# Fitting a nanobody to a carboxymuconolactone decarboxylase family protein

The site on this Actinomycetes protein poses a problem of mixed chemistry. Its helices present acidic, basic and hydrophobic side chains close together, so a binder must cover nonpolar surface while finding partners for polar groups.

Target sequence: MTTPTRPQADRPPFLDKTNPDVFAALGDVAGQVSDACEAAGLDRVDIELLNVAISQRNGCAYCTDLHTRRARKAGADQQLLDALPVWGESALFTDRQRAILDLGLTITSLPSPRRRRRAIRAGRRHLTVDQLAAVEWSAILMNAFNRVSIMSEHPVKRRSTPKNKG

Starting nanobody: QVQLQESGGGLVQAGGSLRLSCTYSGQKLGLYKMGWFRQAPGKERETVATIRWRDGSTQYADAVKGRFTISRDNAKDTVYLEMNSLKPEDTAVYYCASKAVDDGFWLEYNWGQGTQVTVSS

Folding the sequences together gives this model.
């Protein structure tokens, strides 16, 4: 029995390394969206939950790992994150969080115009115009970063926690 | 992941000038912007001036427009705040801060230790 090998030519380029100026420009846009989120008064936990949900939907292991850690750092507890893949069946999420998640996943899937309008109307019940726009930009960008990482096959490295001897 | 060190604070008479410096070191990849913030006793920290790294564009708080100038010198890894026509209400601890993108968004500021500026009447 032989183990399959993967020729060097089959590895995709790391888009962020192949075209670093393009990736830097995308990063600058992300910075501006971050500023818009702050100016609109959005909650960092809510945006990181959105980031995780989109990354899970798109199947981006790298982005799911990254944004799960950021959501926890921002204050999301583990129970909330465990429920996120089934947020529609869980009572743990606020109505505001549900509207944000629904809007971001709507942007990810781009369903019929009727369903898109429904998500926007539901979002406006809990978000100002500026907040809604910043959530939409956040979702658009998370989809872009998901695609960069997926197509680049960015690895997720196993982490270990240093043990303290005290 | 940029380390920041402020300097140049001190006591100055109203109407005077002062130049703050912020040296930065460490990894600069993904730097989005840098800025100066201040906190007076009993008040919340507020933005004074920012400079966007990619294009050098600047923003200023209304209270300092026309009096303060933010700039950078990449050869010295330093960001400056030139403060002119200083007023007693400019008295505060001034902080240098940086914001960087690291494969996500919703960026956090990385803060320096702060430098005291005191403007006497």
């Amino acid at each position: 029995m032989t183990t399959p090998t993967r020729p060097q030519a089959d590895r995709p380029p790391f888009l962020d390394k192949t075209n670093p100026d393009v990736f830097a420009a995308l990063g600058d846009v992300a910075g501006q969206v971050s500023d818009a989120c702050e100016a609109a008064g959005l909650d960092r936990v809510d945006i990181e939950l959105l980031n995780v949900a989109i990354s899970q939907r798109n199947g981006c292991a790298y982005c799911t790992d990254l944004h799960t850690r950021r959501a926890r750092k921002a204050g999301a507890d583990q129970q909330l994150l465990d429920a996120l893949p089934v947020w529609g069946e869980s009572a743990l999420f606020t109505d505001r969080q549900r509207a944000i998640l629904d809007l971001g996943l709507t942007i990810t899937s781009l369903p019929s115009p009727r369903r898109r309008r429904r998500a926007i109307r539901a979002g406006r019940r809990h978000l100002t115009v500026d907040q809604l726009a910043a959530v939409e930009w956040s979702a658009i960008l998370m989809n872009a970063f998901n695609r960069v990482s997926i197509m680049s096959e960015h690895p997720v490295k196993r982490r270990s926690t240093p043990k303290n001897k005290g | 992941q940029v380390q920041l060190q402020e300097s140049g604070g001190g006591l100055v008479q109203a109407g005077g000038s002062l130049r703050l410096s912020c040296t930065y070191s460490g990894q600069k990849l993904g730097l989005y912007k840098m800025g100066w913030f201040r906190q007076a006793p009993g008040k919340e920290r507020e933005t004074v001036a920012t400079i966007r790294w990619r294009d050098g564009s600047t923003q200023y708080a209304d209270a300092v427009k026309g009096r303060f100038t933010i700039s950078r010198d990449n050869a010295k890894d330093t960001v400056y705040l030139e403060m002119n026509s200083l007023k007693p209400e400019d008295t505060a601890v001034y902080y240098c801060a940086s914001k960087a993108v690291d494969d996500g968004f919703w960026l956090e500021y990385n803060w320096g230790q702060g430098t005291q500026v005191t403007v006497s009447s």

All structures and binding outcomes here come from computation rather than measurement. Numbering is sequential along each chain, not by an antibody scheme. Substitutions are always in the binder, and each variant is compared with the baseline, the best design so far.

## Variant 1

Hypothetically, would Tyr32 to Arg, Arg54 to Val and Leu107 to Gly make binding worse or better?

Prediction: Far worse. In the baseline, CDR1's Tyr32 hydrogen-bonds to target Gln32 and Asp35, CDR2's Arg54 rests against target Ala25 and Asp28, and CDR3's Leu107 backbone bonds to target Ser34. The variant cannot be placed reliably, so contacts cannot explain the loss.

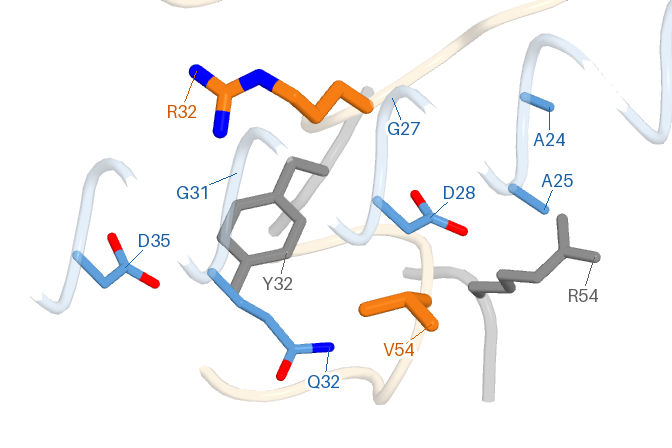
Tyr32 to Arg and Arg54 to Val near target Asp28, Gln32 and Asp35, with old side chains gray, new ones orange and target residues blue. These views use one predicted model apiece and draw its polar contacts as dashes; some don't hold up in repeat predictions, and the text doesn't count them.

## Variant 2

What happens to binding with Tyr32 to Lys and Asp103 to Glu?

Prediction: It probably deteriorates sharply. The substitutions replace Tyr32's ring and lengthen CDR3's Asp103, which hydrogen-bonds to target Tyr62. Again no dependable arrangement emerges. Both variants so far remove Tyr32, but neither isolates it.

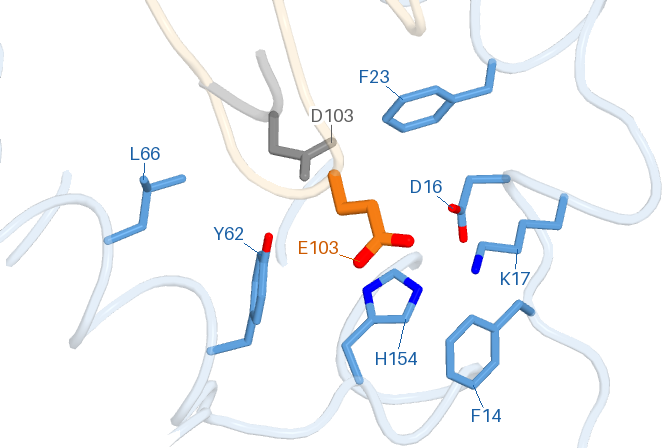
Asp103 to Glu near target Phe23, Tyr62 and Leu66.

## Variant 3

Does Phe105 to Asp, in CDR3, make the association less stable?

Prediction: Yes. Phe105 sits in a pocket formed by target Ala30, Asn51, Ser138, Leu141 and Met142. Aspartate trades this for a salt bridge to target Arg70, apparently too little compensation.

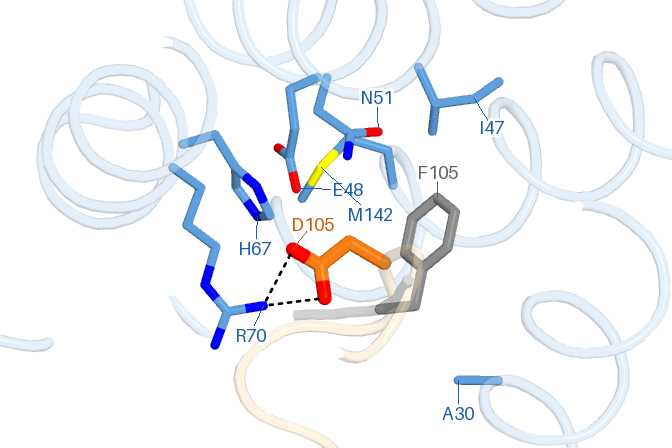
Phe105 to Asp near target Asn51, Arg70 and Met142.

## Variant 4

Would Phe105 to Thr weaken or strengthen binding?

Prediction: Strengthen it. Threonine keeps contact with target Ser138 and Leu141 and hydrogen-bonds to Asn51, suggesting that a compact polar group suits this partly polar pocket. Binder Trp106 also gains a hydrogen bond to target Glu38. Thr105 joins the baseline.

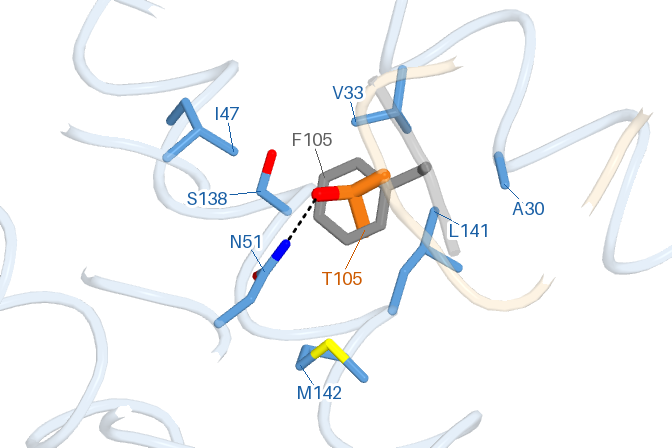
Phe105 to Thr near target Asn51, Ser138 and Leu141.

## Variant 5

How does binding respond to Asp103 to Gly and Trp106 to Tyr?

Prediction: It probably improves. Gly103 retains the backbone bond to target His67 that Asp103 makes in the current baseline. Tyr106 covers much the same target patch as tryptophan (Cys37, Glu38, Leu42, Arg44 and Ile47), giving up the Glu38 hydrogen bond but bonding to Leu42's backbone and Arg70. Either substitution could be responsible, and both carry forward.

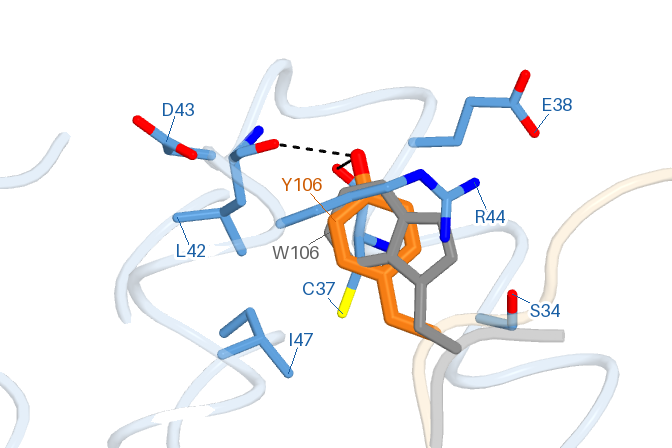
Trp106 to Tyr near target Glu38, Leu42 and Arg44.

## Variant 6

Does Thr105 to Asp destabilize the complex?

Prediction: Yes, greatly. Aspartate still hydrogen-bonds to target Asn51 but loses contact with Leu141, and binder Gly103 loses its bond to target His67. Burying a charge in this pocket is likely costly.

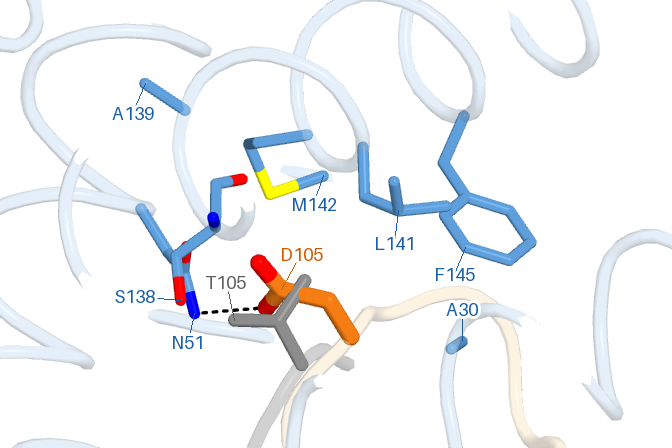
Thr105 to Asp near target Asn51, Ser138 and Leu141.

## Variant 7

Would Glu108 to Asp, in CDR3, make binding worse or better?

Prediction: Neither. Glutamate lies against target Arg44 and pairs with Lys73, whereas the shorter aspartate pairs with Arg44. The salt bridges seem interchangeable, and the baseline keeps Glu108.

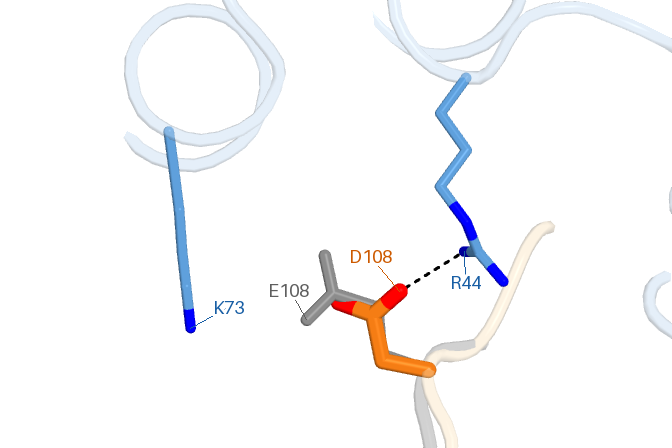
Glu108 to Asp near target Arg44 and Lys73.

## Variant 8

What happens to binding when CDR3 carries Val101 to Thr?

Prediction: It probably improves. Similar in shape to valine, threonine stays against target Gly27 and Ala30 and also reaches Phe145. Binder Leu29 gains contact with target Pro20 and Phe23, and binder Thr105 bonds to target Ser138. The benefit may come from a subtle repositioning. Thr101 is retained.

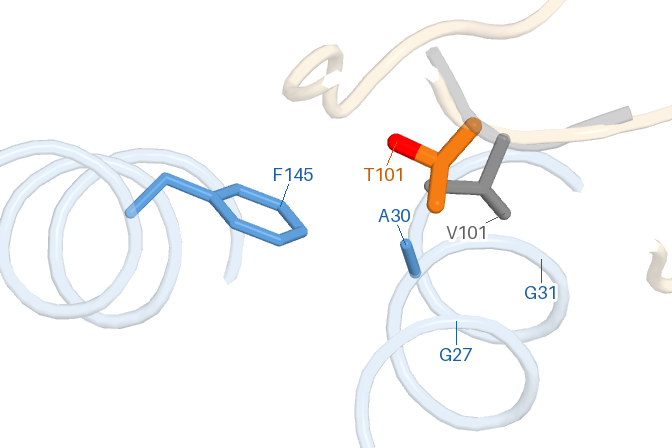
Val101 to Thr near target Gly27, Ala30 and Phe145.

## Variant 9

Do Leu29 to Phe, Tyr106 to Arg and Glu108 to Asp make the association less stable?

Prediction: Yes. In CDR1, Phe29 keeps target Phe23 but loses Asp16 and Pro20. Arg106 loses contact with target Glu38 and brings positive charge beside Arg44. Asp108 pairs with target Arg44 and made little difference alone, so suspicion falls on the other two.

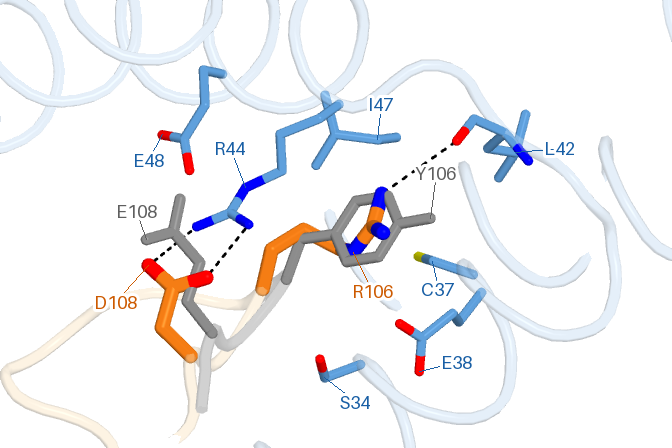
Tyr106 to Arg and Glu108 to Asp near target Glu38, Arg44 and Ile47.

## Variant 10

Would Thr105 to Gly help or hurt binding?

Prediction: Hurt it. Threonine hydrogen-bonds to target Asn51 and Ser138 and nestles against Leu141 and Phe145. Glycine only grazes its neighbors, presumably leaving the pocket unfilled.

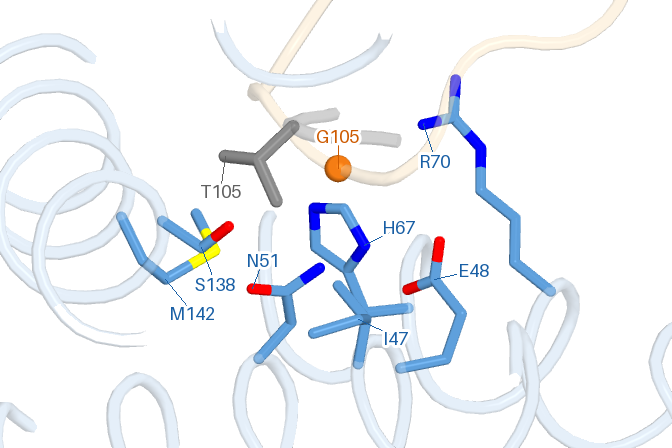
Thr105 to Gly near target Asn51, Ser138 and Met142.

## Variant 11

How does binding fare with Arg54 to Leu, Thr105 to Ile and Tyr106 to Trp?

Prediction: It probably deteriorates. Leu54 keeps target Asp28 but loses Ala25. Trp106 exchanges the bond to target Leu42's backbone for one to Glu38. Ile105 occupies the pocket but has no hydroxyl for target Asn51 and Ser138, a plausible cause that this combination cannot isolate.

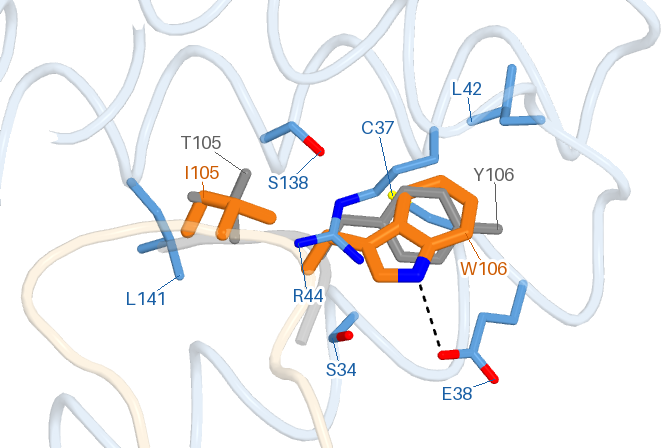
Tyr106 to Trp and Thr105 to Ile near target Glu38, Leu42, Ser138 and Leu141.

## Variant 12

Do Tyr32 to Leu, Asp102 to Asn and Gly103 to Leu destabilize the complex?

Prediction: Yes, severely. Leu32 touches only target Gly27, abandoning tyrosine's bond to Asp35, and binder Lys33 loses its salt bridge there too. Neutral Asn102 forfeits the salt bridge to target Arg70. Leu103 gains contact with target Phe23, Tyr62 and Phe145, but the losses appear to dominate.

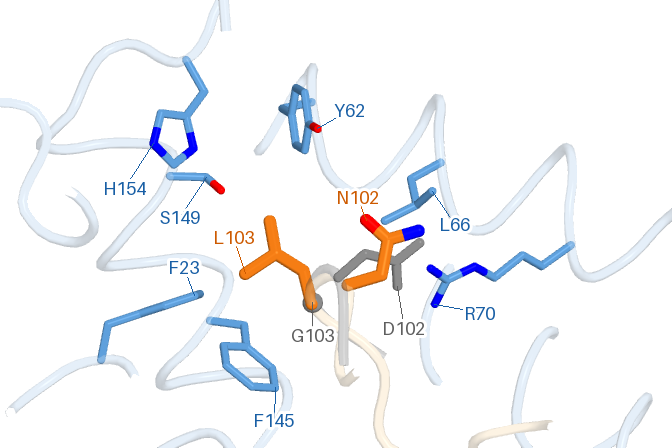
Gly103 to Leu and Asp102 to Asn near target Phe23, Tyr62, Arg70 and Phe145.

## Variant 13

Hypothetically, would Arg54 to Leu, Thr101 to Arg and Gly103 to Phe make binding worse or better?

Prediction: Better. Leu54 again keeps only target Asp28, while Arg101 exchanges target Ala30 and Phe145 for Ala24. Phe103 preserves the backbone bond to target His67 and fills an aromatic-rich hollow lined by Asp16, Phe23, Tyr62, Cys63, Phe145, Val148 and His154. This packing is the likeliest contributor, though it is not tested alone. All three substitutions enter the baseline.

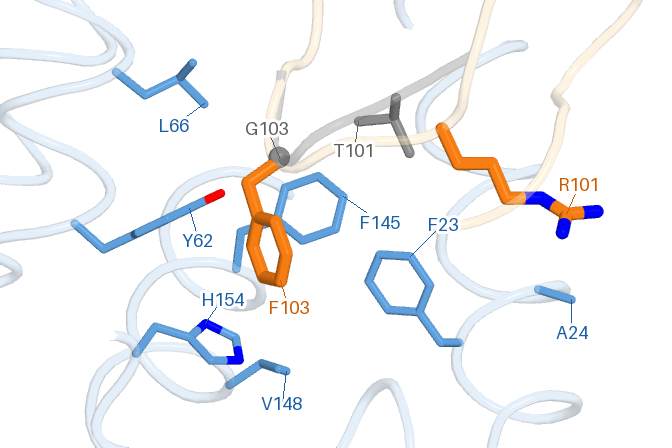
Gly103 to Phe and Thr101 to Arg near target Phe23, Ala24, Tyr62 and Phe145.

## Variant 14

What happens to binding with Leu54 to Phe, Phe103 to Arg and Tyr106 to Arg?

Prediction: It probably deteriorates sharply. Phe54 regains target Ala25. Arg103 pairs with target Asp16 but leaves most of the hollow, while Arg106 touches only the like-charged target Arg44. Binder Thr105 also loses its bonds to target Ser34 and Ser138. Replacing both rings with charges likely unseats CDR3.

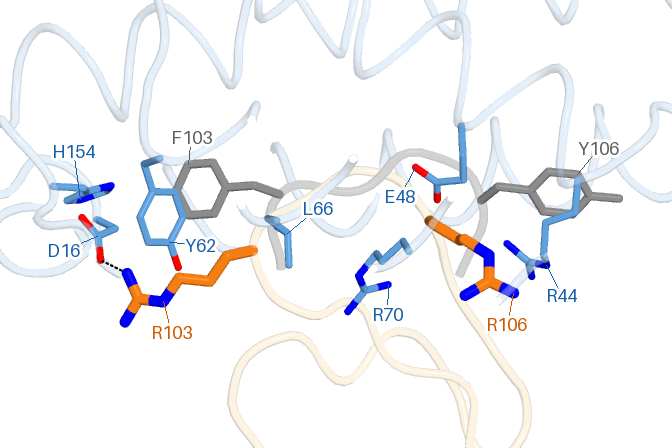
Phe103 to Arg and Tyr106 to Arg near target Asp16, Arg44 and Tyr62.

## Variant 15

Does Tyr106 to Phe make the association less stable?

Prediction: No, stability is about the same. The bond to target Leu42's backbone disappears, but the ring covers the same patch, suggesting that packing matters more than the hydroxyl. Tyr106 stays.

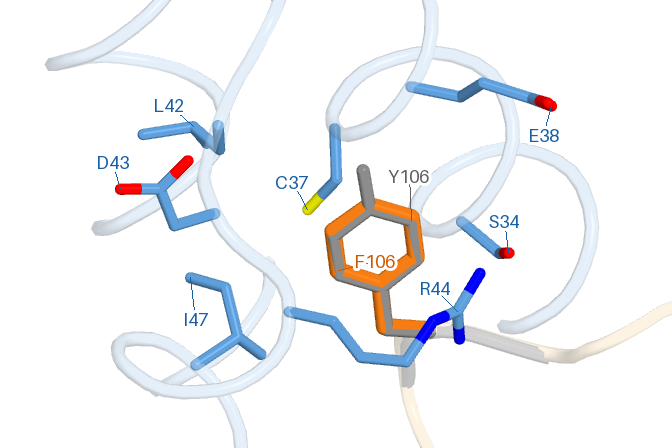
Tyr106 to Phe near target Cys37, Leu42, Arg44 and Ile47.

## Variant 16

Would Tyr32 to Ser strengthen or weaken binding?

Prediction: Weaken it. Tyrosine lies along target Asp28, Gly31 and Gln32 and hydrogen-bonds to Asp35. Serine merely brushes target Gly27 and Gly31, its hydroxyl apparently lacking the reach to substitute.

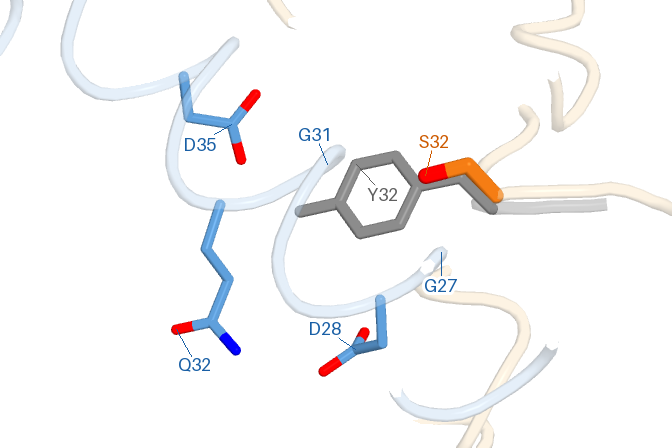
Tyr32 to Ser near target Asp28, Gly31, Gln32 and Asp35.

## Variant 17

How does binding respond to Thr105 to Ser?

Prediction: It probably deteriorates. Serine keeps the backbone bond to target Ser34, but loses the hydrogen bonds to Asn51 and Ser138 and the contact with Phe145. Threonine's methyl group may both fill space and orient the hydroxyl.

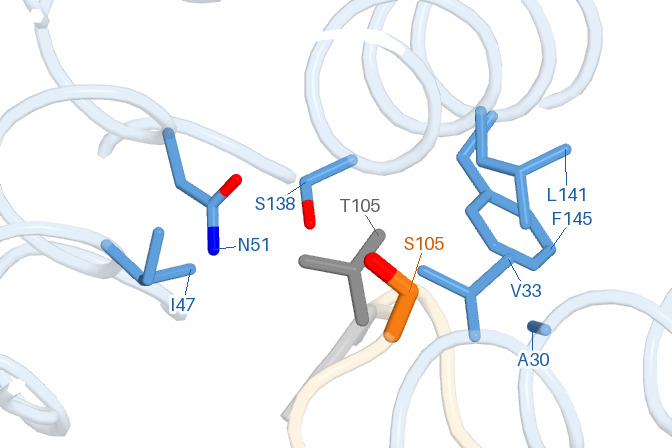
Thr105 to Ser near target Asn51, Ser138, Leu141 and Phe145.

## Variant 18

Does Thr105 to His destabilize the complex?

Prediction: Yes, greatly. Histidine contacts target Ala30, Val33, Ser138 and Leu141 without reproducing threonine's side-chain hydrogen bonds. Binder Phe103 also loses target Cys63 and Val148, so the bulkier ring may disturb the loop's fit.

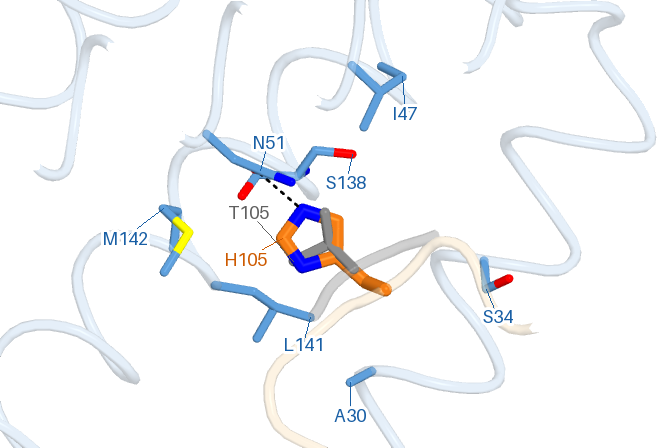
Thr105 to His near target Ala30, Asn51, Ser138 and Leu141.

## The best design

Variant 13 is best overall, with a confidently modelled interface and far better predicted binding than the start. Its net substitutions are Arg54 to Leu, Val101 to Arg, Asp103 to Phe, Phe105 to Thr and Trp106 to Tyr.

Final sequence: QVQLQESGGGLVQAGGSLRLSCTYSGQKLGLYKMGWFRQAPGKERETVATIRWLDGSTQYADAVKGRFTISRDNAKDTVYLEMNSLKPEDTAVYYCASKARDFGTYLEYNWGQGTQVTVSS

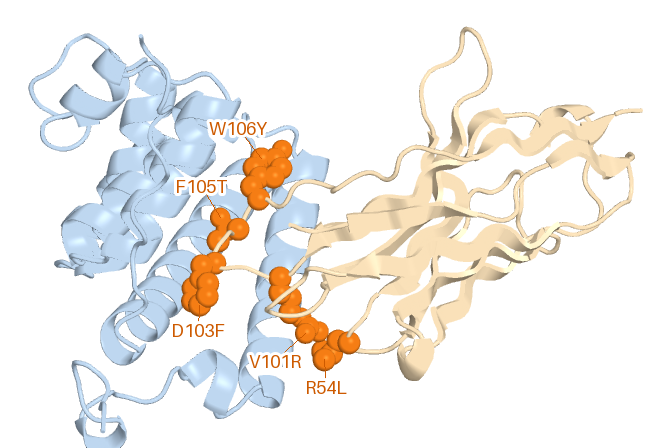
The whole final complex, with the target pale blue, the binder pale orange and side chains that differ from the start as orange spheres.

## What this target wants

The predictions favor a CDR3 with threonine between two aromatic residues. Binder position 105 has the clearest preference: a small, branched, uncharged side chain that hydrogen-bonds to target Asn51 and Ser138 while packing against Leu141. Phenylalanine at 103 fills the hollow around target Phe23, Tyr62 and Phe145, although that evidence comes from combined substitutions. At 106, tyrosine and phenylalanine serve about equally against target Leu42, Arg44 and Ile47.

Outside CDR3, the predictions favor keeping Tyr32 against the target helix bearing Asp28 and Asp35. The best model also pairs binder Lys33 and Lys99 with target Asp35, binder Arg52 with target Asp28, and binder Asp102 with target Arg70, though none of these is tested alone. Either acidic residue suits binder position 108.

The predictions argue against shrinking, enlarging or charging Thr105, against removing Tyr32's ring and, less directly, against arginine at 103 or 106. A new salt bridge does not appear to repay the loss of a well-filled pocket.